# Reshaping a minibinder for L-ectoine synthase

A tyrosine in a loop of L-ectoine synthase sits at the heart of this binding site. In the starting model, a 90-residue helical binder surrounds it with aspartate, serine and phenylalanine side chains. Every structure and outcome here is computed, with no binding measurements behind it.

Target: MIVRTTAEITDTERDITSEDGNWRSKRIILGGDKVGFSFHETTIKAGSVNEFHYANHVEAVWLVEGTGKLIDLDNDKVYELGPGSMYLLNGHERHRVEPETEMRMLCVFNPPVTGREVHDENGVYPLIEVPA

Starting binder: MTKDQALEVANKVVNEAIDMVSFGKLPGSKIKKKMFEVNSLLRKKGSKIENYSEEELEFIRKFLKELREELKKKMPEYVEIVDKVLKALQ

Predicted structure:
């Protein structure tokens, strides 16, 4: 059994703020926990425009608080989101999140995010095989 | 390696870079827009060299050079891979 709080992971290596400061991801479960998925709490600032793409992961999102738009950039579709909305990126869709109010969401990734930090030693990060 | 194989490897490198940028582990501010454009192109046209115009191949090569500079700092193990891809796509 693992119990982990946001207070324990705040301002640690599990607490990632985007380069532009528009989103913050608290990595509650990572690949090093060896449970086959990762689990994150993400907040996204009101009025920001955020494009994401997860080429090697399927993401499921549960919106806990906030309102805004989700834009499927692969299919040119727009969804209005509010608390209790779920979206599943089962096609690895490039997407944009445009919060009207601050959004707080719970994110599940399969396979898990390793963060590469768990392999800071010459570790077992999946290497790309190069043909001769 | 063949040009088709180089496109396959390029797609894998770009996918890894996209994930690392989206997770905040690789700085993306200089490369993100071009990275998404290259990813979209590779997804649409696949790994067959005959599907690409010379302009599209030049765009991919230019992006891979920019990506290489970002990778040096955080993922240096990918630098040699990118160099092999660039050599094959010339």
């Amino acid at each position: 059994m693992i119990v982990r709080t946001t207070a324990e992971i705040t301002d640690t290596e599990r607490d990632i703020t985007s380069e532009d400061g528009n989103w913050r991801s608290k990595r509650i479960i990572l690949g090093g926990d060896k449970v086959g998925f990762s689990f994150h709490e993400t907040t996204i600032k009101a009025g920001s425009v955020n494009e994401f793409h997860y080429a090697n992961h399927v993401e499921a999102v549960w919106l806990v608080e906030g309102t805004g738009k989700l834009i499927d950039l692969d299919n040119d579709k727009v969804y209005e989101l509010g608390p209790g909305s779920m979206y599943l990126l089962n096609g690895h869709e490039r997407h944009r999140v445009e919060p009207e109010t601050e959004m707080r969401m719970l994110c599940v990734f399969n396979p898990p995010v390793t963060g590469r930090e768990v392999h800071d030693e010459n570790g077992v990060y999946p290497l790309i095989e190069v043909p001769a | 390696m063949t040009k088709d194989q180089a496109l396959e490897v390029a797609n894998k490198v770009v996918n890894e870079a996209i994930d690392m940028v989206s997770f905040g582990k690789l700085p993306g501010s200089k490369i993100k827009k071009k990275m998404f454009e290259v990813n979209s192109l590779l997804r649409k046209k696949g790994s067959k060299i005959e599907n690409y115009s010379e302009e599209e191949l030049e765009f991919i090569r230019k992006f891979l050079k920019e990506l290489r500079e970002e990778l040096k700092k955080k993922m240096p193990e990918y630098v040699e891979i990118v160099d092999k891809v660039l050599k094959a796509l010339q």

Each mutant is compared with the reference, the best design up to that point.

## M20Q/E77R

Problem: Binder residues Met20 (helix 1) and Glu77 (helix 4) make no steady contact with the target. Does M20Q/E77R send predicted binding up, down or leave it flat?

Solution: Up, and this becomes the reference. Arg77 lies against target Tyr125 and Leu127, and its backbone hydrogen-bonds to Tyr125. Binder Pro76 and Tyr78 also engage this loop, while Gln20 only grazes it. A better-seated helix 4 may explain the gain, though neither substitution is tested alone.

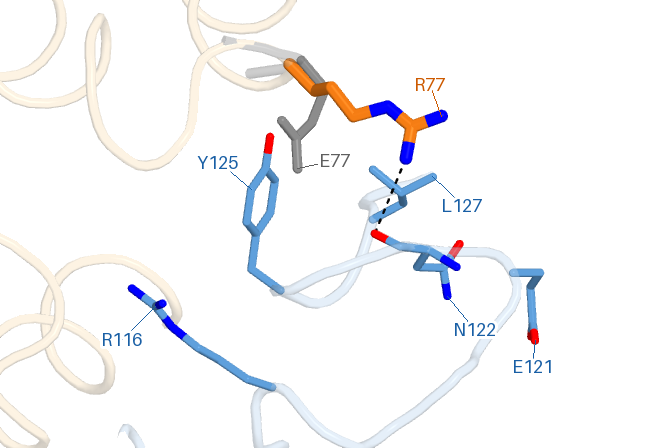
E77R near target Tyr125 and Leu127, with the old side chain gray, the new one orange and target residues blue. The close-ups each come from a single predicted structure, whose polar contacts are dashed; the description keeps to bonds found in a majority of the models.

## I18V/Q20L

Problem: In binder helix 1, Ile18 touches target His53, and Gln20 brushes target Tyr125 and Pro126. What is the impact of I18V/Q20L on predicted binding strength?

Solution: It decreases, so the reference stays. Val18 still reaches His53, but Leu20 finds no lasting partner, and binder Pro76 leaves target Tyr125. The smaller valine may cover the histidine less well, or Gln20 may be missed.

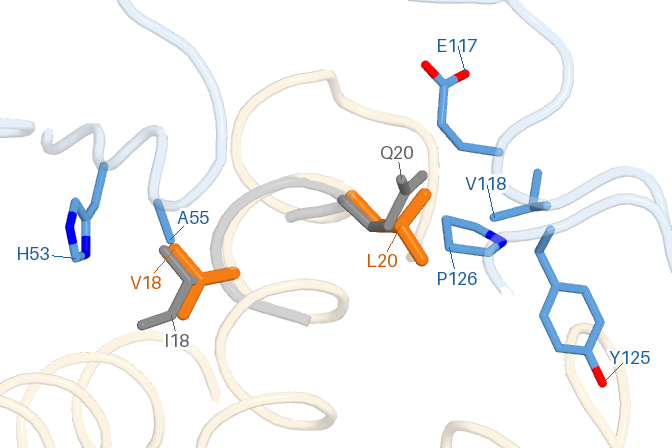
I18V/Q20L with target His53, Tyr125 and Pro126.

## K12E

Problem: Binder Lys12, in helix 1, rests against target Ile128. Is K12E expected to help or hurt binding?

Solution: It hurts badly, leaving no reliable model of the complex. Glutamate shortens the side chain and reverses its charge near target Glu129, so repulsion is a plausible cause.

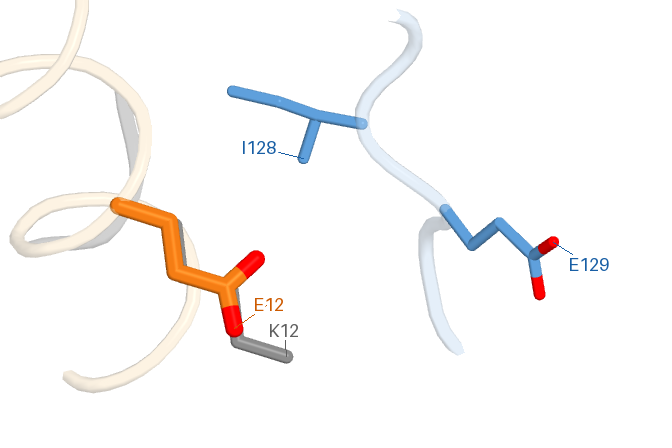
K12E beside target Ile128 and Glu129.

## D19N/R43Y

Problem: Binder Asp19 (helix 1) nestles against target Tyr54 through His57, hydrogen-bonding to the Ala55 and Asn56 backbone and the Asn56 side chain. Binder Arg43 (helix 2) forms a salt bridge with target Asp74. Is D19N/R43Y predicted to enhance affinity, reduce it or be neutral?

Solution: It reduces affinity sharply, and the binder's placement becomes uncertain. Both substitutions remove a charge from a polar contact, so either could be responsible.

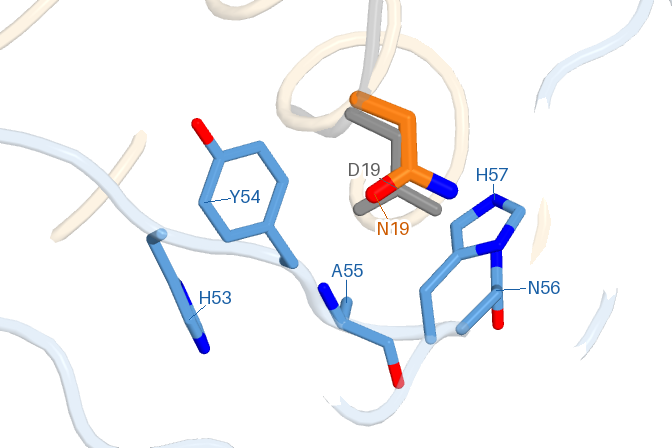
D19N, laid onto the earlier design's pose, with target His53 through His57.

## R43I/K74V

Problem: Binder Arg43 pairs with target Asp74, while binder Lys74 (helix 3) skims target Tyr125. Does R43I/K74V rate as positive, negative or null for predicted affinity?

Solution: Strongly negative, most likely. Ile43 cannot form the salt bridge, and although Val74 still skims Tyr125, binder Pro76 and Arg77 let go of it. Two separate patches seem to weaken together.

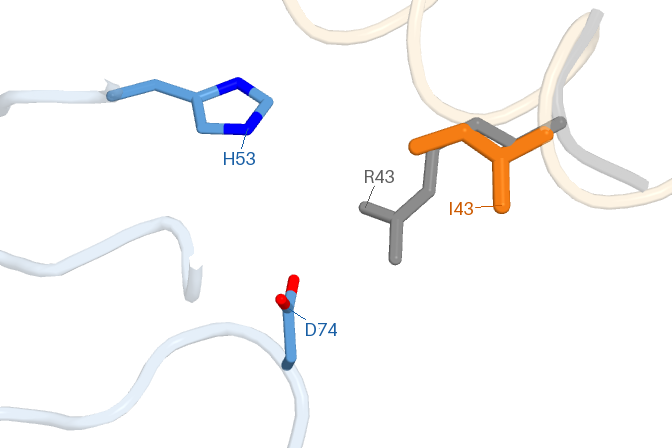
R43I near target His53 and Asp74.

## V13I/S22H

Problem: In binder helix 1, Val13 contacts target Ile128, and Ser22 sits against target Tyr54 while hydrogen-bonding to the His53 backbone. Which is predicted to bind more tightly, V13I/S22H or the reference?

Solution: The reference, by far. The mutant has no dependable docked arrangement. Both side chains grow, and histidine may be too bulky for the space serine occupies.

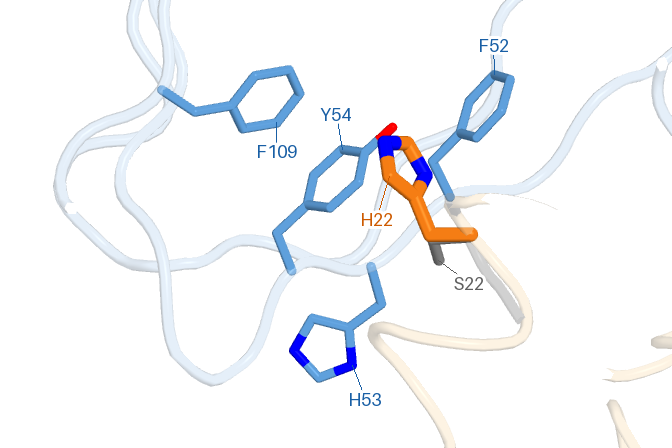
S22H, laid onto the earlier design's pose, with target Phe52, His53, Tyr54 and Phe109.

## K32F/P76E

Problem: Binder Lys32 (helix 2) lies along target Glu51 and hydrogen-bonds to its backbone. Binder Pro76 (helix 4) meets target Tyr125. With K32F/P76E, is modelled binding up, down or flat?

Solution: Far down, with no trustworthy pose. Phenylalanine lacks lysine's hydrogen-bond donor, and glutamate probably suits an aromatic neighbour less well than proline does.

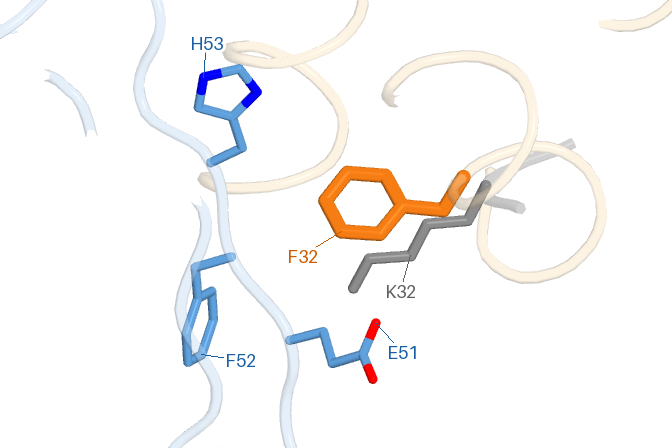
K32F beside target Glu51, Phe52 and His53.

## Q5H/G24F

Problem: Binder Gln5 (helix 1) touches target Pro131, and Gly24, in a binder loop, lies just within reach of target Ile16 and Trp23. How does Q5H/G24F affect predicted binding strength?

Solution: It falls steeply, and the model cannot place the binder with confidence. A large ring replacing glycine could crowd the target or strain the loop, though the histidine may contribute.

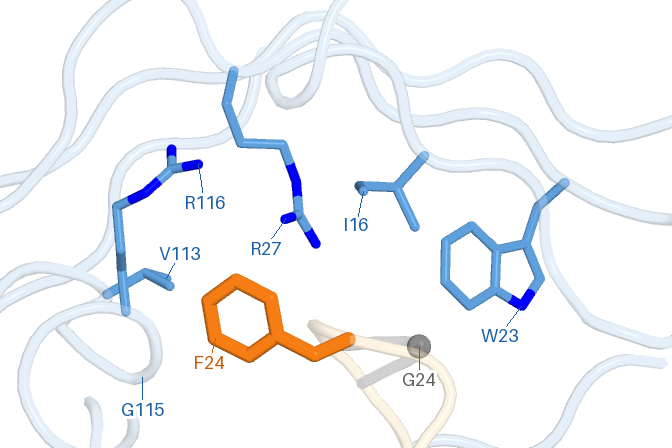
G24F near target Ile16, Trp23 and Arg27.

## K12R/D19G

Problem: Binder Lys12 leans on target Ile128, and binder Asp19 hydrogen-bonds to target Ala55 and Asn56. Does K12R/D19G help or hurt in the prediction?

Solution: It hurts greatly, and no convincing complex emerges. Arginine preserves the charge, whereas glycine deletes a hydrogen-bonding side chain and tends to destabilise helices. That makes D19G the likelier cause.

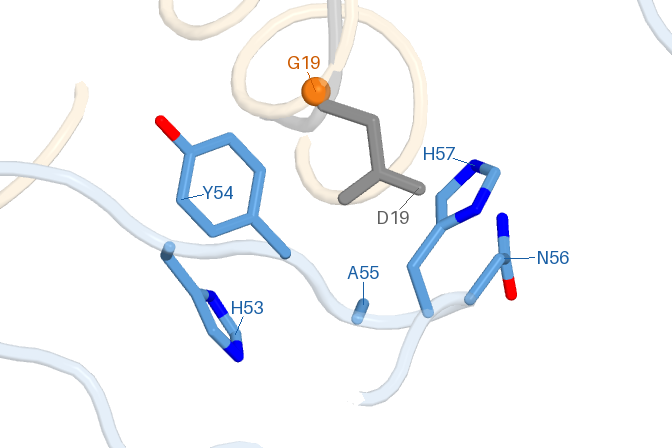
D19G against target His53 through His57.

## K25Q/R77K

Problem: Binder Lys25, in a loop, hydrogen-bonds to the backbone of target Thr114. Binder Arg77 contacts target Tyr125 and Leu127. Is K25Q/R77K modelled as affinity-enhancing, affinity-reducing or neutral?

Solution: Affinity-enhancing, and both substitutions carry forward. Lys77 keeps arginine's contacts, while Gln25 retains the Thr114 bond and adds one to target Arg27. Lys25 lay near that arginine in the starting model, so removing its positive charge may help.

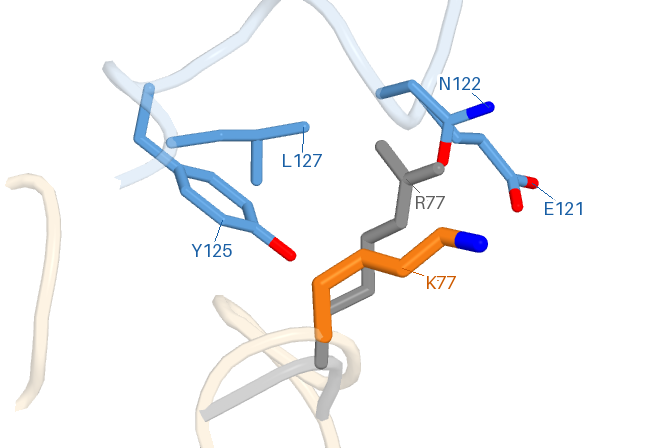
R77K with target Asn122, Tyr125 and Leu127.

## E16P

Problem: Binder Glu16, within helix 1, hydrogen-bonds to target Asn56 and touches Pro126. Is E16P positive, negative or null for computed affinity?

Solution: Very negative, most likely. Pro16 contacts target Tyr125 instead, and binder Asn15 takes over bonding to Asn56. Binder Asn15 and Asp19 both lose their packing against target Ala55, suggesting that proline distorts the helix.

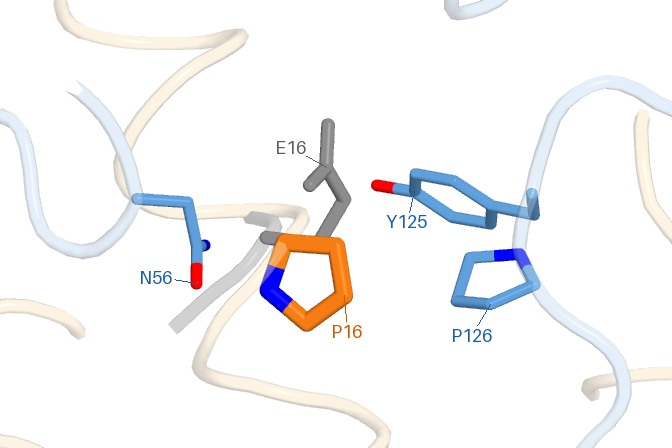
E16P among target Asn56, Tyr125 and Pro126.

## D19Q/F23L

Problem: Binder Asp19 bonds to target Ala55 and Asn56. Binder Phe23, also in helix 1, fits among target Tyr54, His57, Phe109 and Val113. Which should bind more tightly in the model, D19Q/F23L or the reference?

Solution: The reference, by a wide margin. Gln19 keeps the hydrogen bonds but no longer packs against Ala55, and Leu23 loses His57. With so much preserved, the contacts only partly explain the drop; aspartate's charge or phenylalanine's shape may matter.

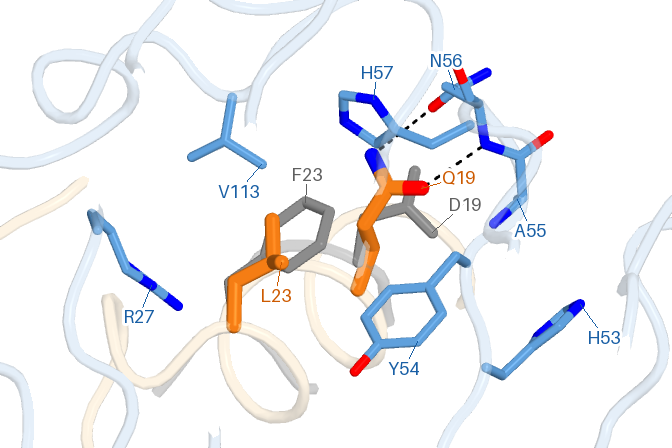
F23L and D19Q with target Tyr54 through His57 and Val113.

## G28P/F36M

Problem: The backbone of Gly28, in a binder loop, hydrogen-bonds to target Glu19. Binder Phe36 (helix 2) presses against target His53 and Arg94. Does G28P/F36M move predicted binding up, down or nowhere?

Solution: A long way down. Pro28 touches Glu19 but has no backbone NH to donate, and Met36 only grazes the ring's former partners. Binder Gln25 also loses its hydrogen bonds, hinting at a shifted loop.

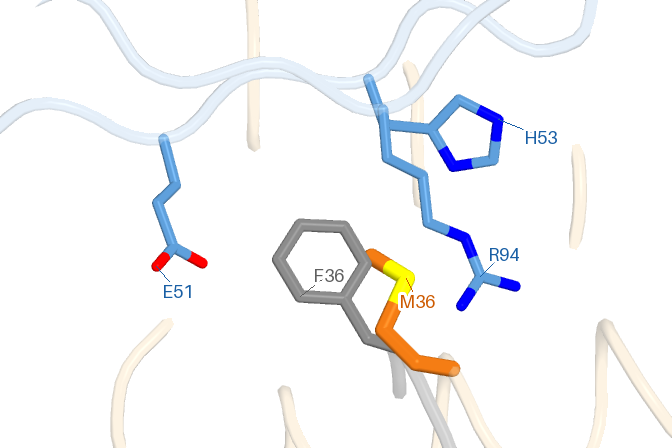
F36M near target Glu51, His53 and Arg94.

## V9L/R43Y

Problem: Binder Val9 (helix 1) lightly touches target Ile128 through Pro131, and binder Arg43 pairs with target Asp74. What does V9L/R43Y do to expected binding strength?

Solution: It decreases greatly, with no credible pose. R43Y again removes the salt bridge, a likely cause, although an effect of Leu9 cannot be excluded.

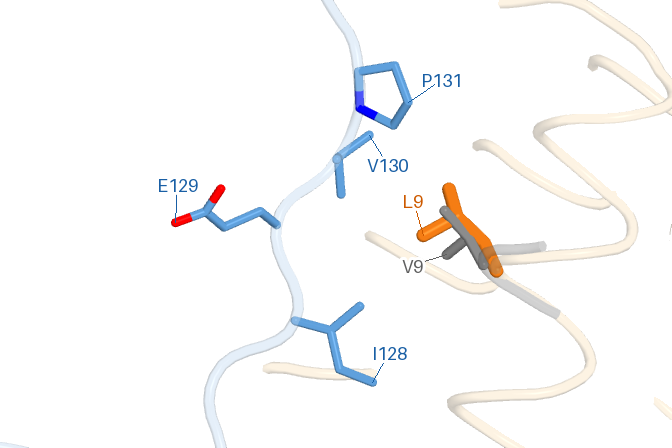
V9L alongside target Ile128 through Pro131.

## I18Y

Problem: Binder Ile18 rests on target His53. Is I18Y predicted to help or hurt?

Solution: It helps and becomes the reference. Tyr18 keeps the His53 contact. Binder Phe36 leaves that histidine and gains a backbone hydrogen bond to target Arg94, while binder Ser22 reaches target Phe52. The broad ring probably covers His53 better than isoleucine or valine.

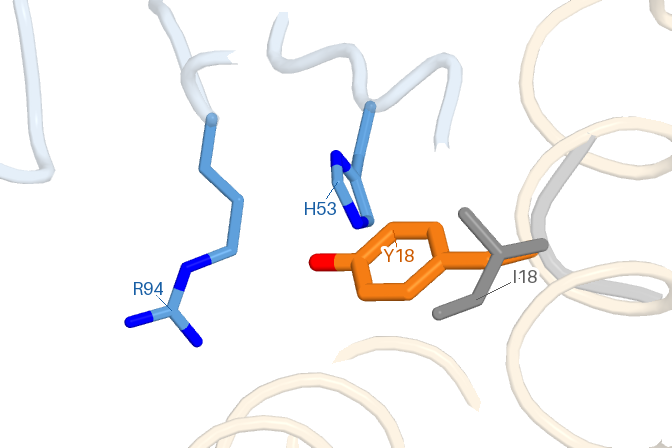
I18Y with target His53 and Arg94.

## F23Q/R43K

Problem: Binder Phe23 sits among target Tyr54, His57, Phe109 and Val113. Binder Arg43 pairs with target Asp74, close to the like-charged target Arg94. Is F23Q/R43K predicted to be affinity-enhancing, affinity-reducing or neutral?

Solution: Strongly affinity-reducing. Lys43 preserves the salt bridge. Gln23 hydrogen-bonds to His57 but loses Phe109, and binder Asp19 loses some of its hold on target Ala55 and Asn56. A polar side chain probably fills this largely hydrophobic site poorly, though lysine may also fall short of arginine.

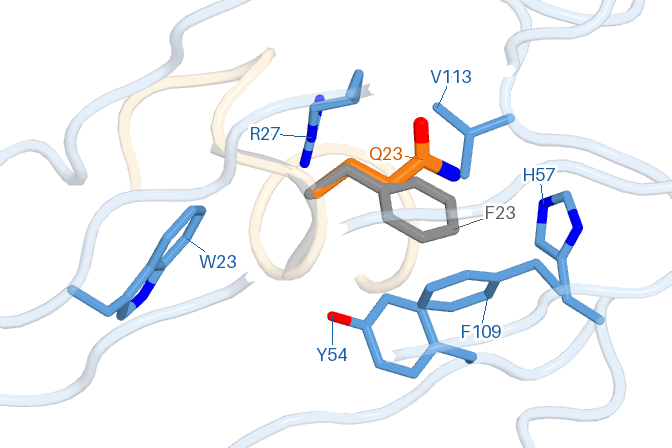
F23Q among target Tyr54, His57, Phe109 and Val113.

## What this target wants

The best design carries I18Y/M20Q/K25Q/E77K. It is predicted to bind far better than the starting binder, with a confidently modelled interface.

Final binder: MTKDQALEVANKVVNEAYDQVSFGQLPGSKIKKKMFEVNSLLRKKGSKIENYSEEELEFIRKFLKELREELKKKMPKYVEIVDKVLKALQ

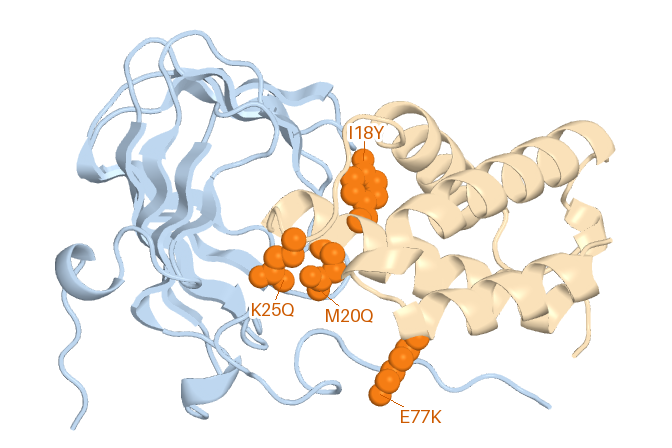
The final complex, with the target pale blue, the binder pale orange and side chains that differ from the start shown as orange spheres.

The predictions favor an unbroken binder helix 1 along target His53 through His57. It presents an aromatic ring at 18, aspartate at 19, a small hydrogen-bonding serine at 22 and phenylalanine at 23, with Glu16 reaching target Asn56. In the binder's next loop, they favor neutral glutamine at 25 and glycines at 24 and 28.

On binder helix 2, the preferred pattern is Lys32 at target Glu51, Phe36 at target Arg94 and Arg43 paired with target Asp74. On helix 4, Pro76, a long basic side chain at 77 and Tyr78 hold the loop around target Tyr125.

The clearest things to avoid are glutamate at binder position 12 and proline at 16, each tested alone. The predictions also disfavor replacing binder Asp19, Phe23 or Arg43 and adding bulk at 22 or 24, though that evidence comes from paired substitutions and is less certain.